Interviewer: The target is an acyl carrier protein from Bradyrhizobium sp.: MSVAPERKVARMTSAEARQKVLRALDVAINVFNNPKLSGTLHDPAVDVTFAELELDSLAAVECCMALEDDVGIDIDPADLAIHDSINKLAEHILRRATAA

The starting antibody Fv is: VH: EVKLHQSGAELVNPGASVKISCKAPGYTRTKNLMEWVKQRPGHGLEWIGEIDLNNGKTNYNEKFKDKATFTADTSSNTAYMQLSSLTSDDSAVYYCAKQRGFYWGQGTTVTVSS VL: DIELTQSPSSMYASLGERVTITCKASQDIGKRLNWFQQKPGKSPKTLIYHSSYLIDGVPSRFSGSGSGQDYSLIISSLEFEDMGIYYCLQKRSLPYTFGGGTKLELK

The predicted pose of the binder on its target:
């Protein structure tokens, strides 16, 4: 007999995935303290590319590390080149979290 | 090439304290963290800890928690490390570094006389 | 604390030789490993970030690889200016820790 107590694990939502991407961008390039961006970044209809954010290779790596810390998924800067906007990367993370 | 500027070499007596400064050039878009590293011949490199120059928040390596104290002057973008109760084990070159080691100071040699 | 073991501790190599330096972590560090070069009397200089990302301005003969616990720095064709001491640094867990260094000398 090996009955472990059942734990309910809340699935990550699309909004949560997007918020995790935003927090990782804030770690890398301080987006929440940018007055041009901070008021509009939380609107999912507003998609911003990493090129528009001027995300360089160092910042991309820092973003990936922050995402891995937050979601537990190995995210590579190559993933940011493929999924090259806030919304695209959030969608990728949601797919990865669902498939695991 | 961006360089951090550290204060000059120190020759000090055992039991004394010393305060090392590290001035960073202007603001960057990245987090404004300053790290401190100790280097002794034969002992390699040791991470002492870090301070956020914007809000003063610190993280110390437990090994150095009772040895090192970090402060910052946000207006001049300058970090300080005070080393207390100096012994011969504290004789070393001390580096500051920013952006996870991408920019290093020139080093500050501390020599604790016997 | 996470221990990093570098191998070899020192080596001699000839110009044009391919050089490999390894760094083994005591636990999985998820590619949170940086490589630094230090020349005598100089400050360290970052070469590689996050296991494999070459810092802008570092010659393309440098590369890094690895995951989990096992990491390598590779110099594809050794140049005279590459002499010095190479260190790895893990940034997975506090306190951050360095490897013991690898001294690279010209044969």
């Amino acid at each position: 007999m090996s009955v472990a107590p059942e734990r309910k694990v809340a699935r990550m939502t699309s909004a949560e995935a997007r918020q995790k991407v935003l927090r990782a961008l804030d770690v890398a390039i301080n987006v929440f303290n940018n007055p041009k961006l901070s008021g509009t970044l939380h609107d999912p209809a507003v998609d911003v590319t990493f090129a528009e954010l001027e995300l360089d290779s160092l910042a991309a790596v820092e973003c990936c590390m922050a995402l891995e810390d937050d979601v537990g998924i190995d995210i590579d800067p190559a993933d940011l080149a493929i999924h090259d906007s806030i919304n695209k990367l959030a969608e990728h993370i949601l797919r990865r979290a669902t498939a695991a | 090439e961006v360089k951090l500027h550290q204060s000059g070499a120190e020759l000090v007596n055992p039991g004394a304290s010393v305060k090392i400064s590290c001035k960073a050039p202007g603001y960057t878009r990245t987090k404004n963290l300053m790290e401190w590293v100790k280097q002794r011949p034969g002992h390699g490199l040791e991470w002492i800890g870090e301070i956020d120059l914007n809000n003063g928040k610190t993280n110390y390596n437990e090994k150095f928690k009772d040895k090192a104290t970090f402060t910052a002057d946000t207006s001049s973008n300058t970090a300080y490390m005070q080393l207390s109760s100096l012994t011969s084990d504290d004789s070393a070159v001390y580096y500051c570094a920013k952006q996870r080691g991408f920019y290093w100071g020139q080093g500050t040699t501390v020599t604790v006389s016997s | 604390d996470i221990e990093l073991t570098q191998s070899p501790s020192s080596m001699y190599a000839s110009l044009g030789e391919r050089v490999t330096i390894t760094c083994k972590a005591s636990q999985d560090i998820g590619k949170r490993l940086n490589w630094f070069q230090q020349k005598p009397g100089k400050s360290p200089k970052t070469l590689i970030y996050h296991s494999s990302y070459l810092i802008d301005g570092v010659p393309s003969r440098f590369s890094g690889s690895g995951s989990g616990q096992d990491y390598s720095l590779i110099i594809s064709s050794l140049e005279f200016e590459d002499m010095g001491i190479y260190y790895c640094l893990q940034k997975r867990s506090l306190p951050y820790t360095f490897g013991g260094g690898t001294k690279l000398e010209l044969k």

Where does it sit?

Designer: On a mostly helical surface, where L58, V61 and M65 offer hydrophobic contact and E62, E68 and D69 carry negative charge. HC and LC mark the antibody's heavy and light chains, each numbered sequentially; unmarked residues are the target's. All structures and binding effects here are computed, not measured.

Interviewer: Each step is compared with the reference, the best design so far. What about LC Y49→H + LC Y53→F?

Designer: LC Y49 packs against L58, V61, E62 and M65 and hydrogen-bonds to E62, while LC Y53 touches V61 and P77. The pair is predicted to be damaging. No reliable pose emerges; histidine may cover the hydrophobic patch less well.

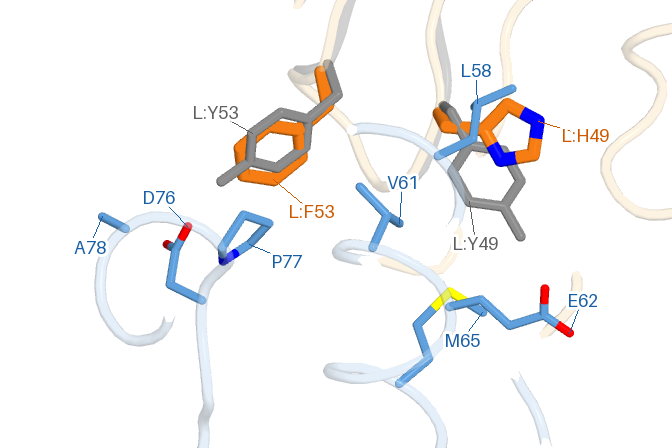
LC Y49→H + LC Y53→F near L58, V61, E62 and P77, with old side chains gray, new ones orange and target residues blue. Here and below, any dashes link polar atoms that lie close in one sampled model; the text goes by what most predictions agree on, which may be fewer bonds.

Interviewer: And HC R100→Y + LC R32→I?

Designer: HC R100 rests against E62. LC R32 packs on M65, hydrogen-bonds to its backbone and forms salt bridges with E68 and D69. The change is computed to be unfavorable. The pose becomes uncertain, plausibly because two positive charges disappear beside an acidic surface.

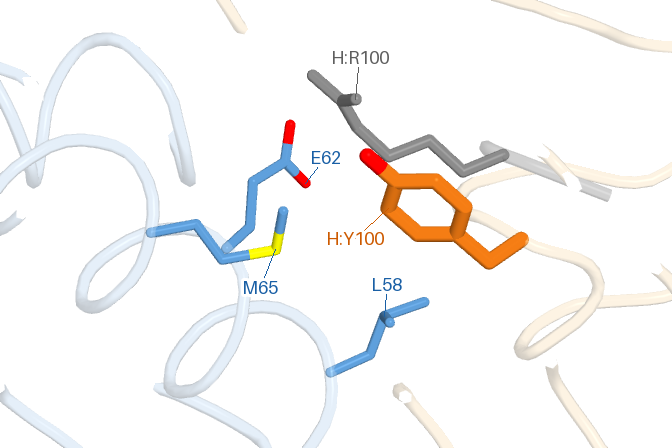
HC R100→Y beside L58, E62 and M65.

Interviewer: What happens with LC I55→V + LC K91→N?

Designer: Neither original residue has a steady target contact. The step is predicted to be advantageous and becomes the reference. LC N91 grazes M65, LC V55 stays clear, and LC Y49 trades its E62 contacts for a hydrogen bond to the L58 backbone. HC R29 loses a salt bridge with E54. These contacts don't clearly explain the gain.

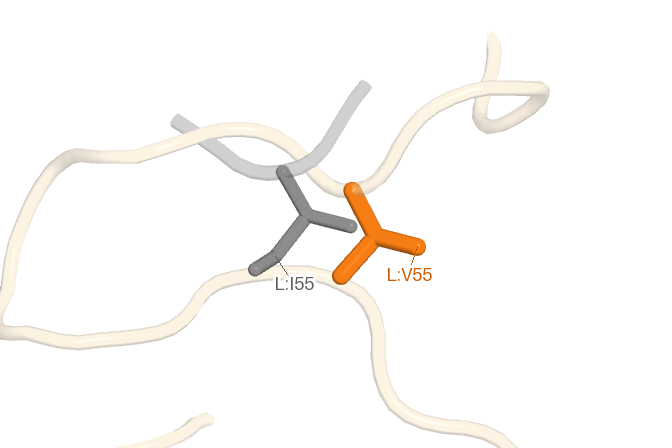
LC I55→V, with no target residue close enough to draw.

Interviewer: How about HC R29→P + LC R32→K?

Designer: HC R29 hydrogen-bonds to the backbones of L53 and E54, and LC R32 holds M65, E68 and D69. This is predicted to be severely damaging, with no dependable pose. Lysine keeps the charge but lacks arginine's broad hydrogen-bonding group, and proline may distort its loop. Either could be responsible.

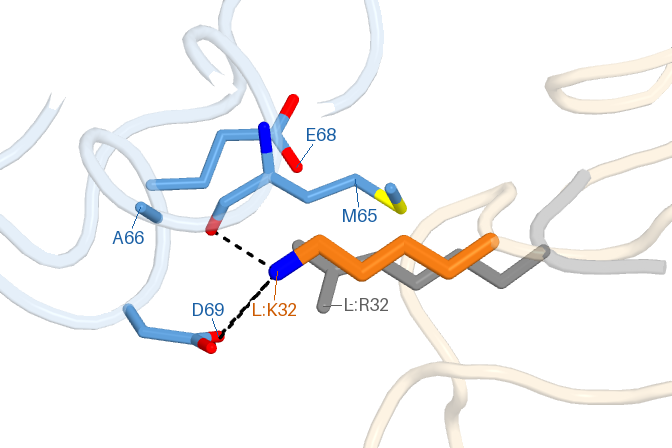
LC R32→K near M65, E68 and D69.

Interviewer: And HC Q99→L + LC Y53→G?

Designer: HC Q99 brushes L58, while LC Y53 lies against V61 and P77. The result is computed to be unfavorable. HC L99 does pack on L58, but glycine makes no steady contact, the pose shifts and LC Y49 lets go of L58. The new packing probably cannot repay those losses.

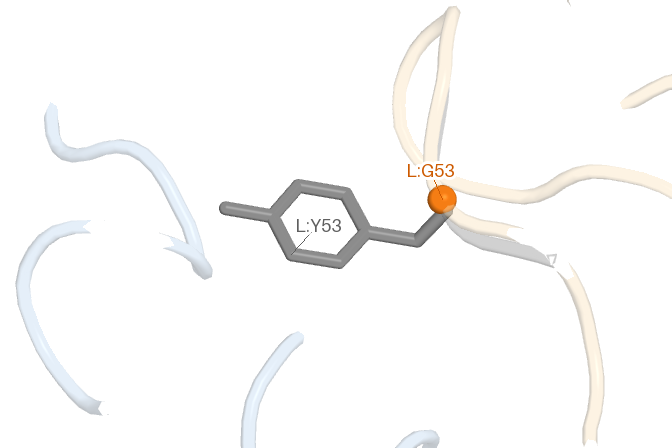
LC Y53→G, with the old binder laid onto the new pose and no target residue near enough to draw.

Interviewer: What of HC R29→Y + HC F102→R + LC R32→T + LC R92→K?

Designer: HC R29 and LC R32 hold the same partners, HC F102 packs on L58, and LC R92 has no steady contact in this reference. The set is computed to be strongly unfavorable. No pose is trustworthy; putting a charge beside L58 and removing the LC R32 salt bridges are both plausible causes.

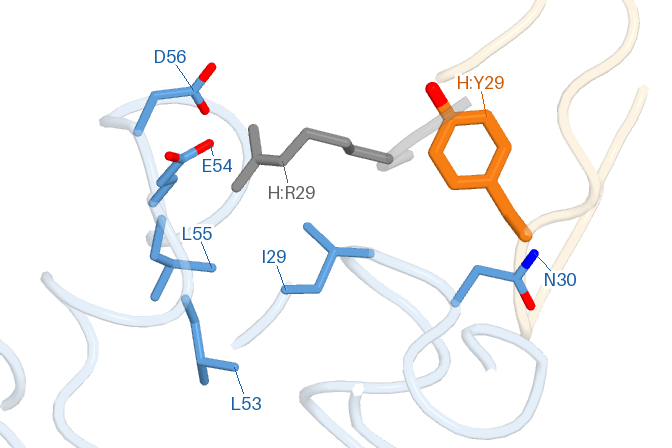
HC R29→Y near L53 and E54, with the variant laid onto the earlier pose.

Interviewer: And HC T30→A + HC R100→T + LC R32→F + LC R92→S?

Designer: HC T30 skims A28, HC R100 skims E62 and M65, LC R32 bridges E68 and D69, and LC R92 has no lasting partner. Together they are predicted to be highly damaging. The complex cannot be placed reliably, perhaps because three arginines vanish against an acidic target.

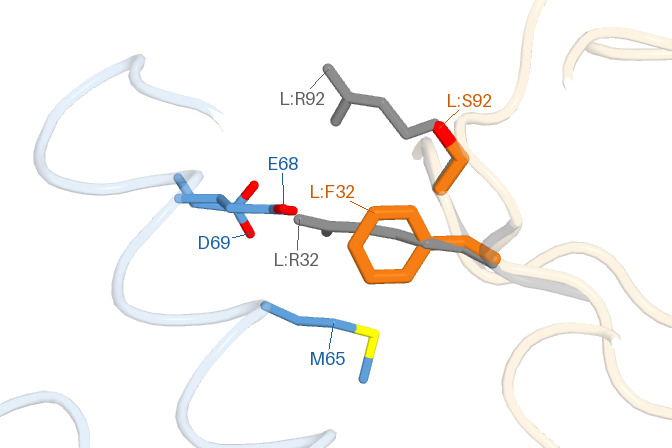
LC R32→F + LC R92→S by M65, E68 and D69, with the variant laid onto the earlier pose.

Interviewer: What does HC G101→A + LC Y49→F do?

Designer: HC G101 has no steady contact. LC Y49, a framework residue, packs on S57, L58 and V61 and hydrogen-bonds to the L58 backbone. The pair is computed to be favorable and is carried forward. Phenylalanine keeps the packing without the bond, suggesting the ring matters more than the hydroxyl. HC Y103 gains L58 and HC K31 leaves V27. HC A101 has no steady contact either, but might stiffen its loop.

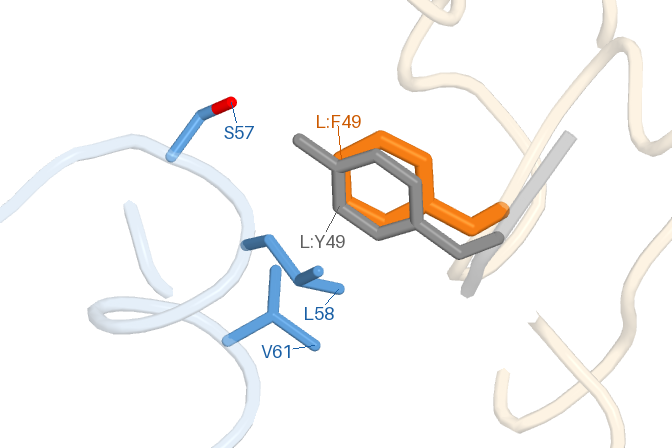
LC Y49→F against S57, L58 and V61.

Interviewer: And HC R29→I + HC R100→L?

Designer: HC R29 now packs on A28 and hydrogen-bonds to its backbone. HC R100 forms a salt bridge with E62 and packs on M65. The mutations are predicted to be damaging. HC I29 makes a backbone hydrogen bond with the target's I29, and HC L100 retains M65, but HC Y103 leaves L58. Losing the E62 salt bridge is a likely cost.

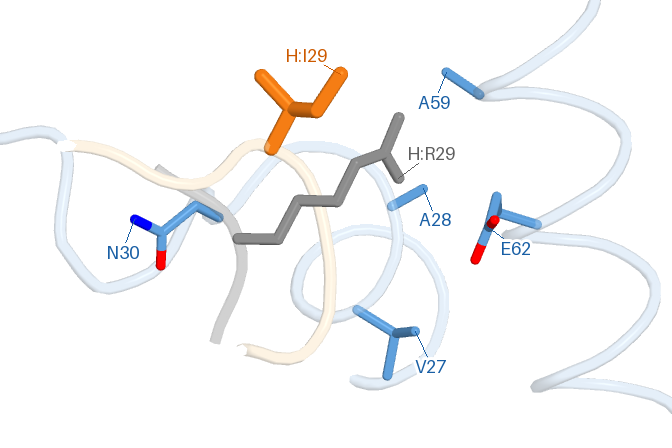
HC R29→I near V27, A28 and N30.

Interviewer: How does HC R29→L + HC L33→P + LC L33→V + LC F49→Y fare?

Designer: HC R29 contacts A28, neither chain's L33 steadily touches the target, and LC F49 covers S57, L58 and V61. The combination is predicted to be advantageous, giving a new reference. LC Y49 regains its L58 backbone bond, HC L29 only brushes V27, A28 and I29, and both residues at 33 stay clear. HC Q99 and HC Y103 stop packing on L58, but HC K31 gains a salt bridge with D26 and a hydrogen bond to N30. A reshaped CDR-H1 loop may explain this, though no single mutation can take credit.

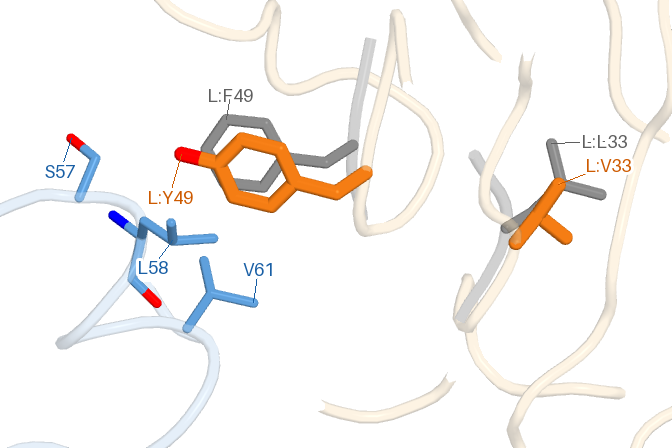
LC F49→Y + LC L33→V, with S57, L58 and V61.

Interviewer: And HC L29→I + HC F102→E + LC Y53→K + LC N91→V?

Designer: HC L29 lightly touches V27, A28 and I29, and LC N91 grazes M65. HC F102 packs on L58, and LC Y53 on V61. This is computed to be very unfavorable. No convincing pose remains, probably because charges replace two rings that cover hydrophobic residues.

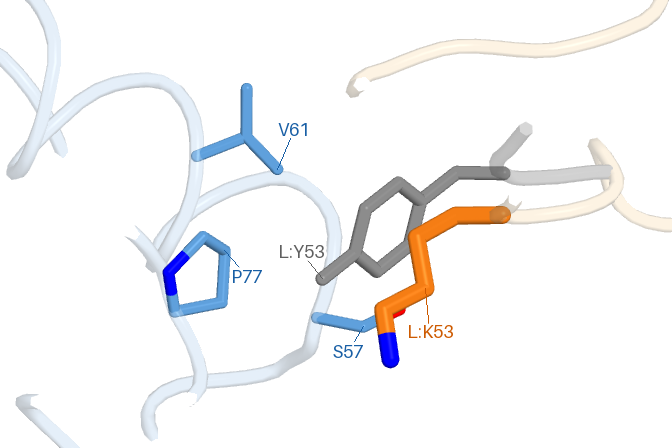
LC Y53→K near S57, V61 and P77.

Interviewer: What about LC Y49→S + LC R92→F?

Designer: LC Y49 contacts L58 and V61, while LC R92 just reaches E68 and D74. The step is predicted to be heavily damaging. Serine merely grazes V61, LC F92 finds no steady partner, and HC K31 loses N30. HC Q99 and HC Y103 pick up L58, and LC H50 bonds to E68, but these apparently cannot replace the missing ring.

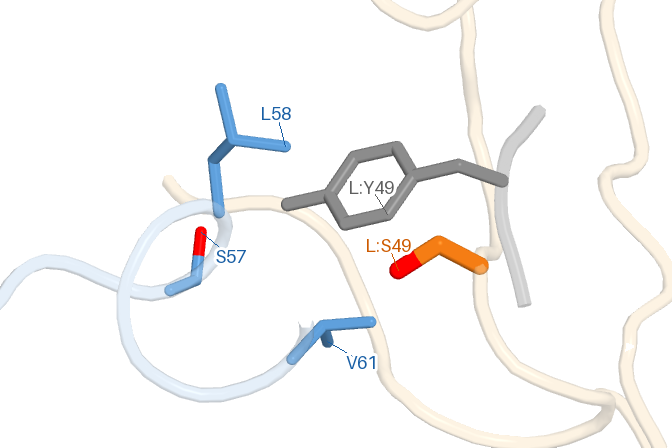
LC Y49→S beside S57, L58 and V61.

Interviewer: And HC R100→T + LC R32→I?

Designer: Both arginines pack on M65. HC R100 forms salt bridges with E62 and D69, and LC R32 with E68 and D69. Replacing them is computed to be sharply unfavorable. The pose is again unreliable, presumably because short neutral side chains cannot pair with those carboxylates.

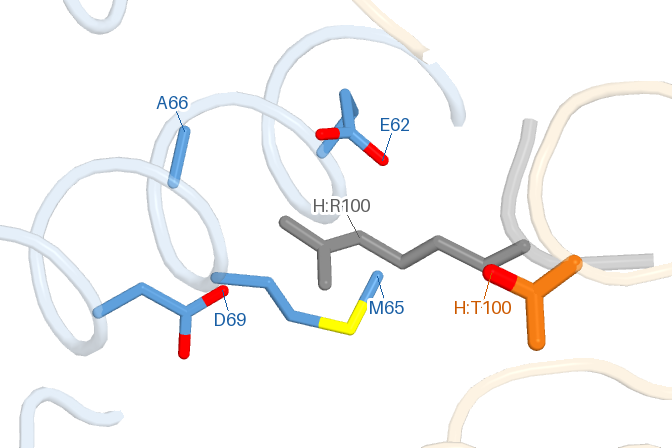
HC R100→T near E62, M65 and D69, with the variant laid onto the earlier pose.

Interviewer: What comes of HC F102→I + LC N91→T?

Designer: HC F102 sits against L58, and LC N91 brushes M65. These mutations are predicted to be damaging. Isoleucine hardly reaches L58 and threonine loses M65, although HC Q99 gains L58 packing. Hydrophobicity without the ring's reach seems insufficient.

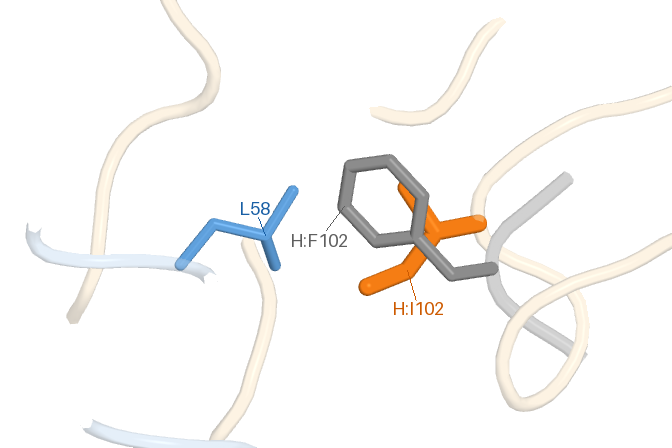
HC F102→I next to L58.

Interviewer: And HC L29→F + HC R100→N + HC Y103→F + LC Y53→K?

Designer: HC L29 skims V27, A28 and I29, and HC Y103 skims L58. HC R100 holds E62, M65 and D69, and LC Y53 packs on V61. The set is computed to be strongly unfavorable. No credible pose appears, possibly reflecting the lost salt bridges and V61 packing.

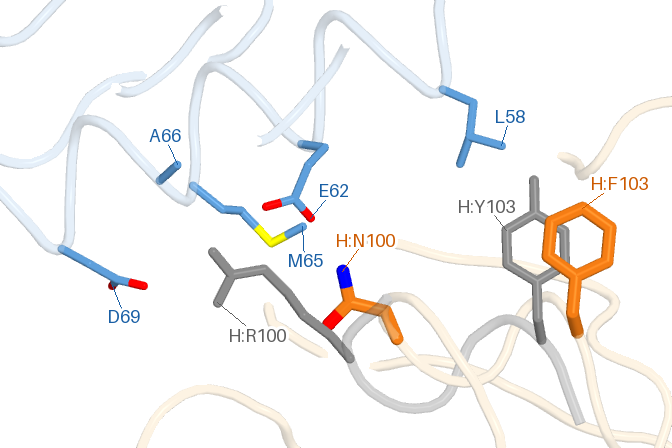
HC R100→N + HC Y103→F near L58, E62, M65 and D69, with the variant laid onto the earlier pose.

Interviewer: Which design is best overall?

Designer: The one carrying HC R29→L + HC L33→P + HC G101→A + LC L33→V + LC I55→V + LC K91→N. It is predicted to be highly advantageous over the start, with a confidently modelled interface: VH: EVKLHQSGAELVNPGASVKISCKAPGYTLTKNPMEWVKQRPGHGLEWIGEIDLNNGKTNYNEKFKDKATFTADTSSNTAYMQLSSLTSDDSAVYYCAKQRAFYWGQGTTVTVSS VL: DIELTQSPSSMYASLGERVTITCKASQDIGKRVNWFQQKPGKSPKTLIYHSSYLVDGVPSRFSGSGSGQDYSLIISSLEFEDMGIYYCLQNRSLPYTFGGGTKLELK

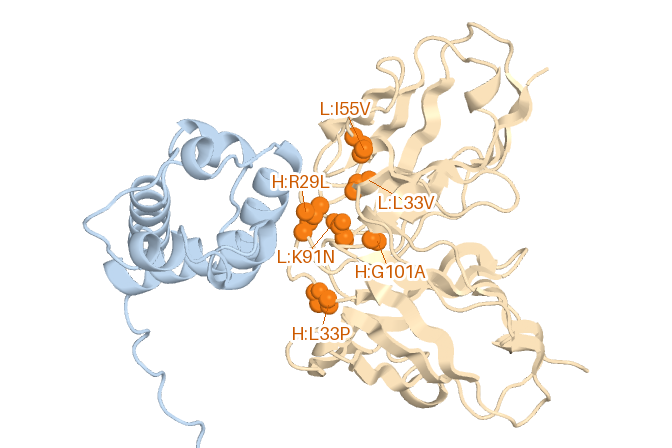
The whole final complex, with the target pale blue, the binder pale orange and side chains differing from the start as orange spheres.

Interviewer: So what does this target want?

Designer: The predictions favor rings over its hydrophobic patch: tyrosine or phenylalanine at LC 49 against L58 and V61, HC F102 on L58, LC Y53 on V61, and LC H50 across V61, M65 and P77. They favor arginines at HC 100 and LC 32, packing on M65 while pairing with E62, E68 and D69. At the edge, HC K31 engages D26 and N30, and HC N32 bonds to E62.

Because mutations always come in groups, individual roles are inferences. Still, the predictions argue against shrinking or charging those rings, or replacing either arginine, even with lysine at LC 32. The predicted gains come mostly with mutations at positions making little direct contact, while that core is preserved.